Side-chain swaps in a minibinder against a DUF4258 protein

The target is a DUF4258 domain-containing protein from Candidatus Roizmanbacteria: MKYVFTKHAKERMRLRKVSKDKVVDTIKNYESKALDDETENKIAFYKIWEKEQVLKVVTAQDRDKIRIITVHPISIKRLKNIKNLIEIK

The starting binder has 90 residues: GVTLKKLKKEFYRIARQKNPSIKDVKKLLKMTEKFEKKSKKEWDKKVKKNLNLEYEKEDFMNDVEELIDSIKDLLEEAQGGKGMEEVDYQ

In silico complex, binder last:
Amino acid sequence: MKYVFTKHAKERMRLRKVSKDKVVDTIKNYESKALDDETENKIAFYKIWEKEQVLKVVTAQDRDKIRIITVHPISIKRLKNIKNLIEIK
Amino acid sequence: GVTLKKLKKEFYRIARQKNPSIKDVKKLLKMTEKFEKKSKKEWDKKVKKNLNLEYEKEDFMNDVEELIDSIKDLLEEAQGGKGMEEVDYQ
């Protein structure tokens, strides 16, 4: 699988201390995934990251590529408010 | 006034174009960044008065930040995708 990291996504990862390995792990081993807003090809992947925090990875899907749009450490309390869930593992 | 909903509508209008205008994307980015700063100040005042609003502020500001990130992604794509890094994982 090919993963494309934009310049902006890499800057977010640097600031938030999120490695490429962790992004890929979140996409492969997510606990939840959802459609992210009004586009059919944007998928958000969620996985427990640290105590009381979840890593949200926002992606744009292509046939053979996944482009990383951004990464968000979020409060675990926000998991209750995930809209447009596709899957919970 | 400018709202998050209106900014999102403008983003999708531009993003659906076959060849989005770099000028239009940059204009939207500026507008959305201004909205972010104003909204944060307004939310900070609300939270000072009511600490129970901290999660609502976080939720709203994360949505604004995600829109900014999406606009920046669109801008990078419209500018030819220079600086993007492709990595192959099993």

The site has two parts. The binder's third helix lies across a largely basic surface that includes target H8, R12, K56, R67 and H72. The binder's tail forms a strand that pairs with the backbone of target M1, Y3 and F5.

All structures and outcomes here are computed rather than measured, with binding changes reflecting how a model rates each variant's interface. Each trial makes one or more swaps in the template, the best binder so far.

Trial 1, E76F, is predicted to destabilize the complex. The glutamate, in the third helix, rests against target T6 and K7 and hydrogen-bonds to the backbone of K7 and H8. Phenylalanine keeps only the K7 packing. A carboxylate suits the exposed amides at the start of a target helix, so losing this cap is the likely cost.

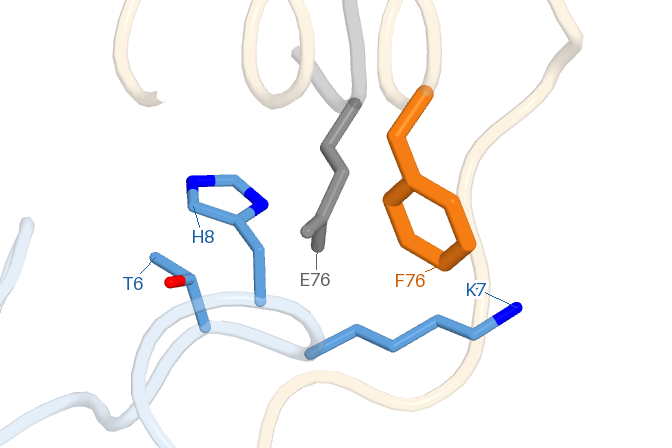
E76F is shown with the old side chain in gray, the new one in orange, and target T6, K7 and H8 in blue. Only one of the repeated predictions is pictured each time, with dashes for its possible hydrogen bonds; some don't hold up in repeat predictions, and the text doesn't count them.

Trial 2 combines Y12F+D63L+E86S+Y89R and is predicted to destabilize the complex. Binder position 12 lets go of target D37, E38 and T39, and serine 86 loses the salt bridge to target K65. Arginine 89 turns a hydrogen bond with target D21 into a salt bridge, while position 63 has no lasting contact either way. The losses may outweigh the gains, but no single swap can be blamed.

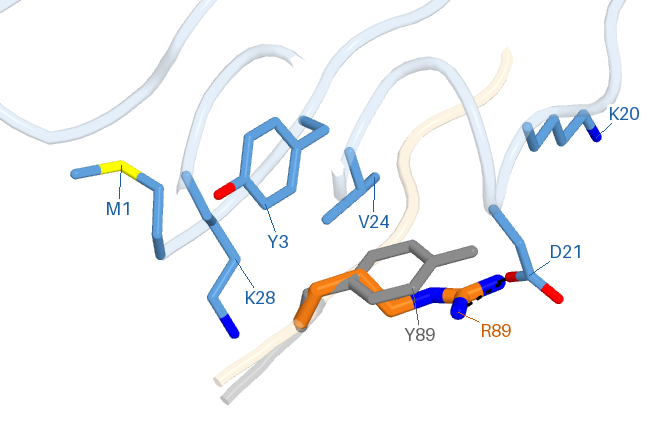
Y89R is shown with target M1, Y3, D21 and V24.

In trial 3, M84H is predicted to stabilize the complex, and it enters the template. Both side chains, in the loop before the binder's strand, lie against target V4 and T6. Binder E77 gains packing with target R67 while binder E76 loses it with T6, an exchange that does not clearly explain the gain.

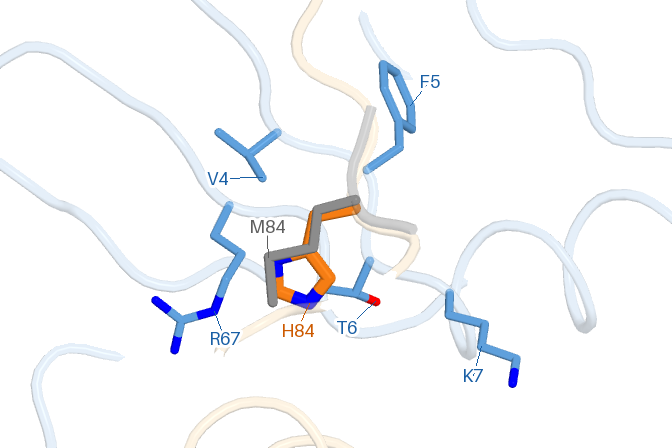
M84H appears beside target V4, T6 and R67.

Trial 4, D73P, is predicted to destabilize the complex severely. Proline touches target H8 and I69 but gives up the aspartate's salt bridge to target R67. Lacking an amide hydrogen, it probably also disturbs the third helix.

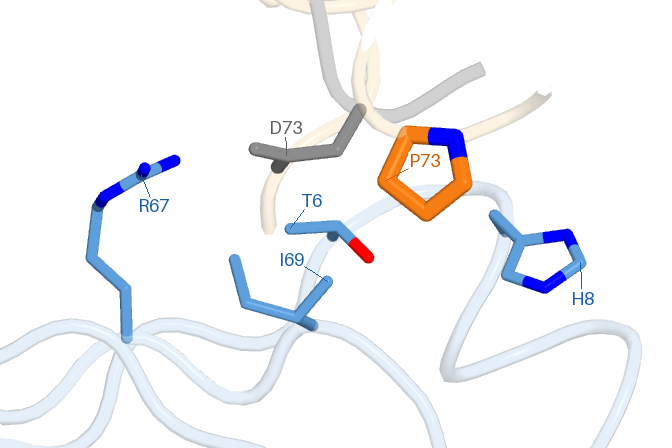
D73P is drawn with target H8, R67 and I69.

For trial 5, N62Y+D69L+V87Y+D88W, the prediction is strong destabilization. The binder can no longer be placed reliably, so its new contacts are unknown. In the template, D69 hydrogen-bonds to target H8 and T70 and pairs with target R12. Leucine can do neither, making it a plausible but unproven cause.

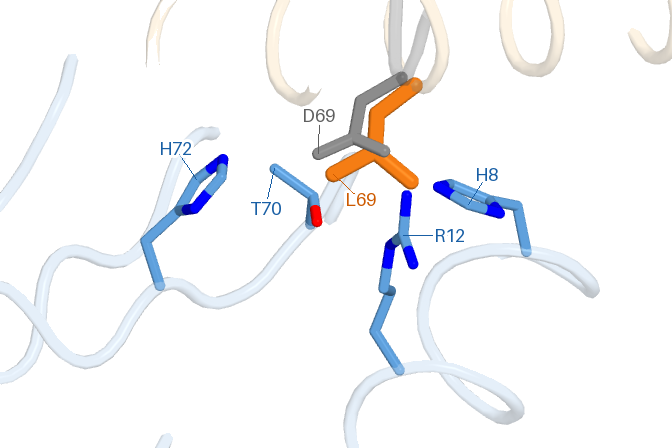
D69L, laid onto the template's pose, is shown with target H8, R12 and T70.

Trial 6, Y89V, is predicted to destabilize the complex. Valine preserves the strand's backbone bond to target M1 and its packing against target Y3 and V24, but loses the hydrogen bond to target D21. Tyrosine's reach and polar tip seem useful here.

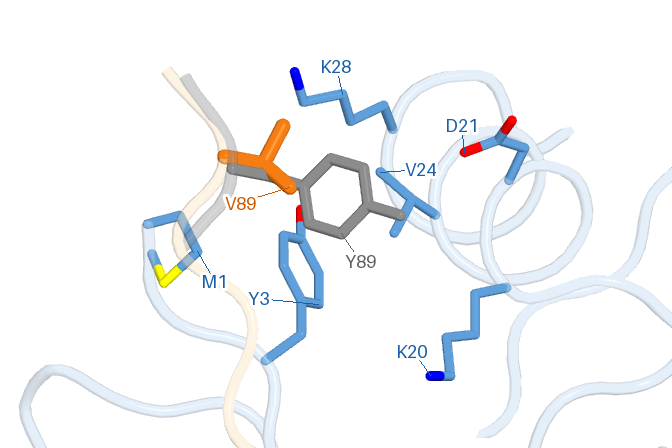
Y89V appears with target M1, Y3, D21 and V24.

In trial 7, K72Y is predicted to stabilize the complex and is carried forward. Both residues lean on target H8 from the third helix, but lysine also holds a positive charge near target R12. Tyrosine probably helps by removing that repulsion while keeping the contact.

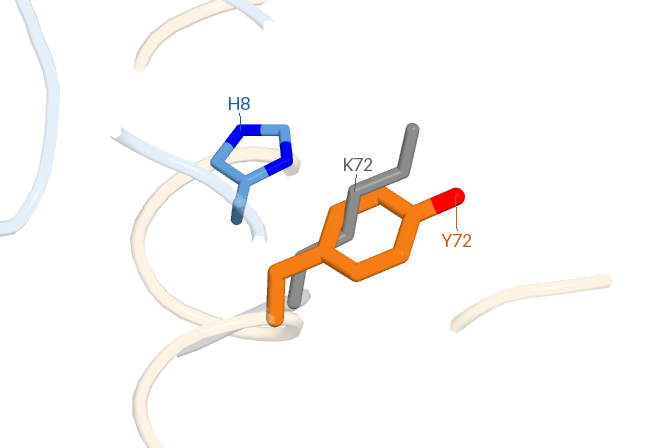
K72Y is shown beside target H8.

Trial 8, Y55D, leaves predicted stability about the same, so the template stands. The tyrosine, early in the third helix, packs and hydrogen-bonds with target K77, whereas aspartate forms salt bridges with target K77 and R78. One set of contacts apparently just replaces another.

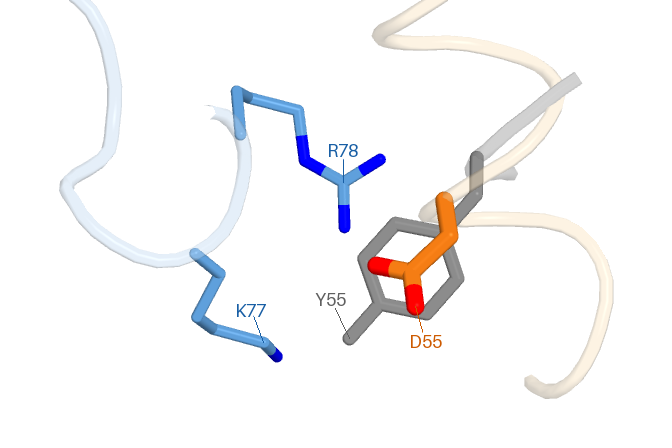
Y55D is drawn with target K77 and R78.

Trial 9, Y55D+N62H+E77T+H84M, is predicted to stabilize the complex, and all four swaps enter the template. Histidine 62 adds hydrogen bonds to target K56 and H72, where asparagine offered only packing against target H72 and R78. Threonine 77 still touches target R67 without the salt bridge, and the restored methionine 84 now reaches R67 too. Aspartate 55 only grazes target K77. The new hydrogen bonds are an attractive explanation, but N62H is never tested alone. Undoing the favorable M84H may be a cost the others cover, or may suit the new surroundings.

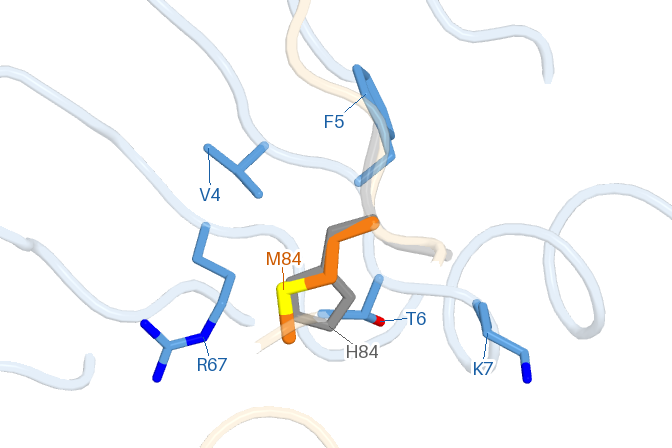
H84M is shown with target V4, T6 and R67.

With D59P, trial 10 is predicted to leave stability essentially unchanged, and the swap is not kept. The salt bridge to target R78 dwindles to a faint touch, suggesting that this stretch of the third helix contributes little.

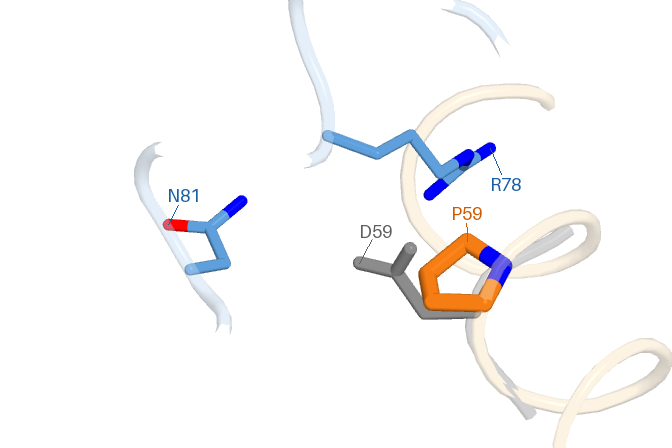
D59P appears near target R78 and N81.

Trial 11, E76H, is predicted to destabilize the complex greatly. Histidine touches target T6 but loses the packing with target K7 and the bonds to the K7 and H8 backbone. Two different rings now shed those bonds, which strengthens the case for a carboxylate cap.

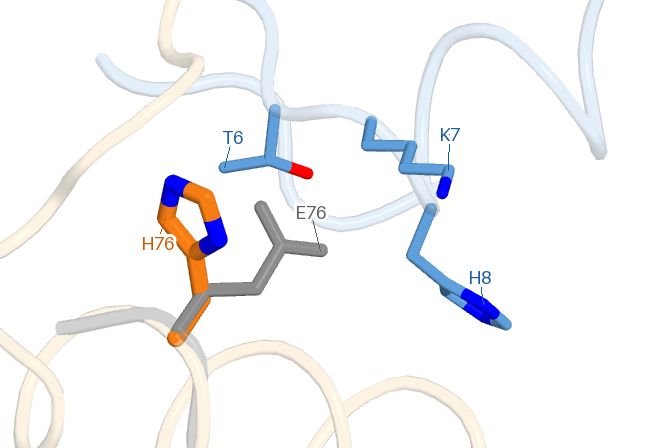
E76H is drawn with target T6, K7 and H8.

In trial 12, E58Y is predicted to be neutral and is set aside. From the third helix, tyrosine lies against target R78, which glutamate only brushes. As in trial 8, more contact with this arginine brings no evident benefit.

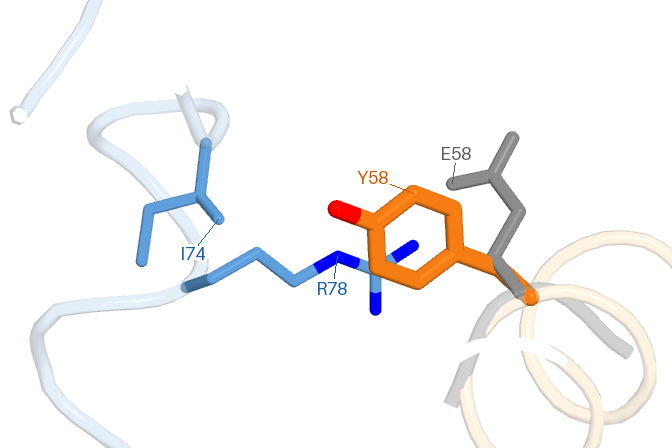
E58Y is shown near target I74 and R78.

Trial 13, E58R+D69N+D73L+Y89H, is predicted to destabilize the complex sharply, leaving no trustworthy bound arrangement. The swaps remove the charges that pair with target R12 and R67, add a positive charge near target R78, and replace the tyrosine bonded to target D21. Poorer charge matching is a reasonable inference, though the effects cannot be separated.

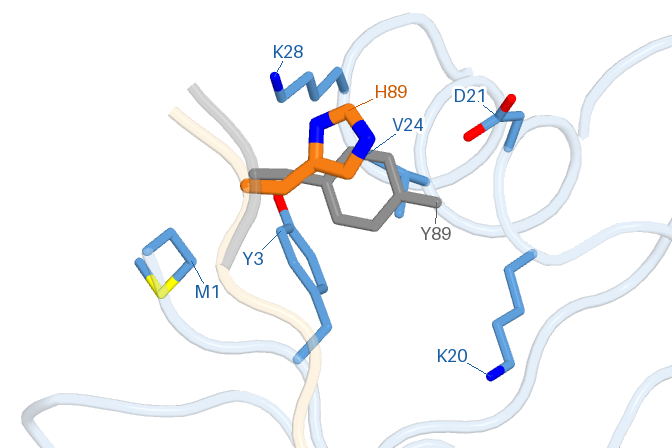
Y89H appears with target Y3, D21 and V24.

For E65D+D69N+E86D+Y89R in trial 14, a large destabilization is predicted, and the binder's placement is again uncertain. The acids that reach target R16 and K65 become shorter, and the one facing target R12 becomes neutral. Every variant so far without a reliable pose replaces binder D69, though always alongside other swaps.

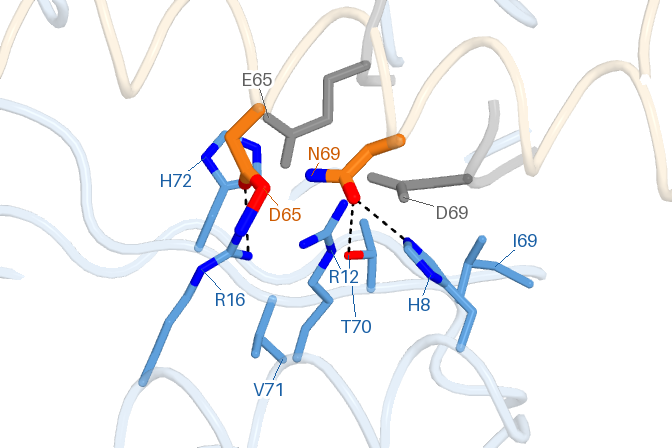
D69N and E65D are drawn with target H8, R12, R16, T70 and H72.

Trial 15, R16H, makes no appreciable difference to predicted stability, and the template stays. The arginine, in the binder's first helix, pairs with target E38, while histidine finds no consistent partner. That salt bridge appears dispensable.

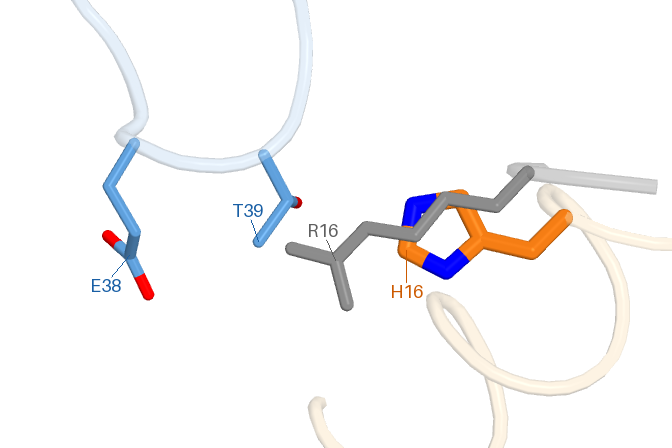
Binder swap R16H is shown near target E38 and T39.

In trial 16, E85W is predicted to destabilize the complex. Tryptophan retains the strand's backbone bond to target F5 and lies against target K10 and K20, but glutamate's salt bridges to both lysines are gone. Packing seems a poor substitute for charge here.

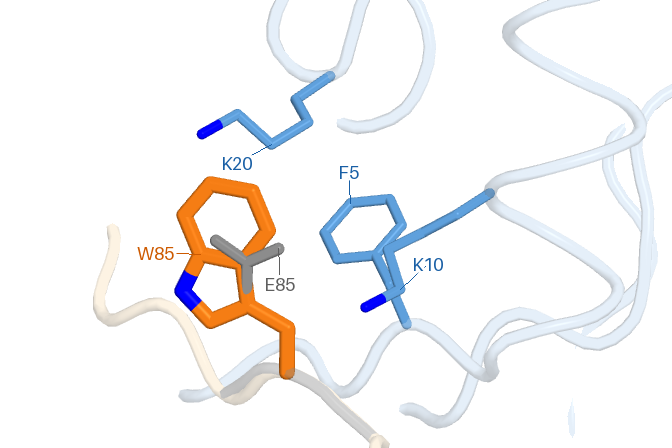
E85W appears with target F5, K10 and K20.

Trial 17, Y12K+D59S+D73E+Q90N, is predicted to destabilize the complex strongly. Lysine 12 trades a hydrogen bond to target D36 for a salt bridge to target E38. Serine 59 loses the bridge to target R78, and position 90 loses its backbone bond to target K28. Glutamate 73 still pairs with target R67, although binder T77 no longer touches that arginine. These changes do not readily explain so large an effect.

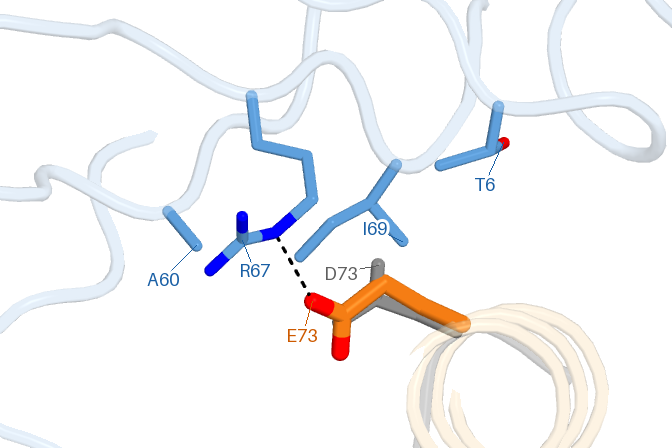
D73E is drawn with target R67 and I69.

Trial 18, D88E, is predicted to leave the complex about as stable as before and is not adopted. The longer side chain reaches from the binder's strand to rest on target K2, which aspartate scarcely meets, but forms no salt bridge.

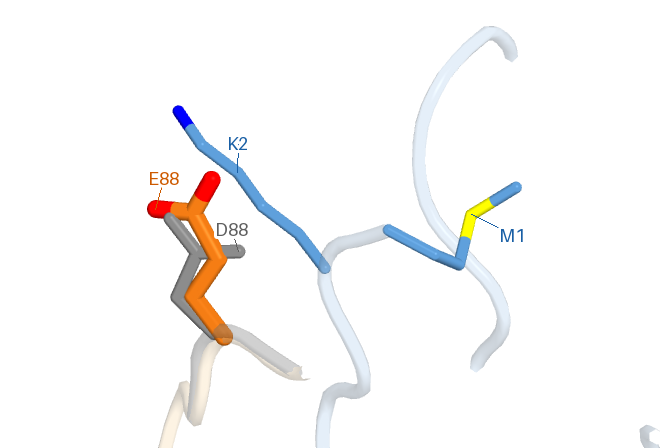
D88E is shown beside target M1 and K2.

The best design is the template from trial 9, which differs from the start by Y55D+N62H+K72Y+E77T and is predicted to form a far more stable complex: GVTLKKLKKEFYRIARQKNPSIKDVKKLLKMTEKFEKKSKKEWDKKVKKNLNLEDEKEDFMHDVEELIDSIYDLLETAQGGKGMEEVDYQ

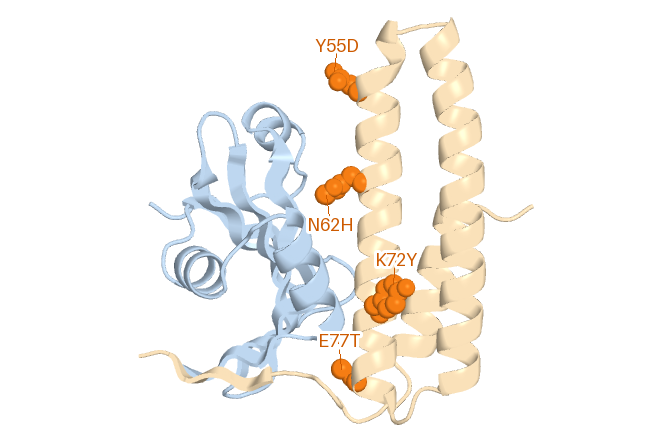
The whole final complex has the target in pale blue, the binder in pale orange, and side chains that differ from the start as orange spheres.

For this target, the predictions favor an acidic helix together with a paired strand. On the helix, they favor glutamate at 76 to cap the backbone of target K7 and H8, and tyrosine over lysine at 72, near target R12. Aspartates at 69 and 73, facing target R12 and R67, also look important, although that evidence comes from combined swaps and a proline. Histidine at 62, bonding to target K56 and H72, is favored as part of a group. On the strand, the preferences are glutamate at 85 for target K10 and K20, and tyrosine at 89 for target Y3, V24 and D21.

Binder positions 16, 55, 58, 59 and 88 tolerate the single swaps tried, with little predicted effect from contacts gained or lost. The predictions argue against rings in place of the glutamates at 76 and 85, proline at 73, a short hydrophobic residue at 89, and combinations that remove the charge at 69.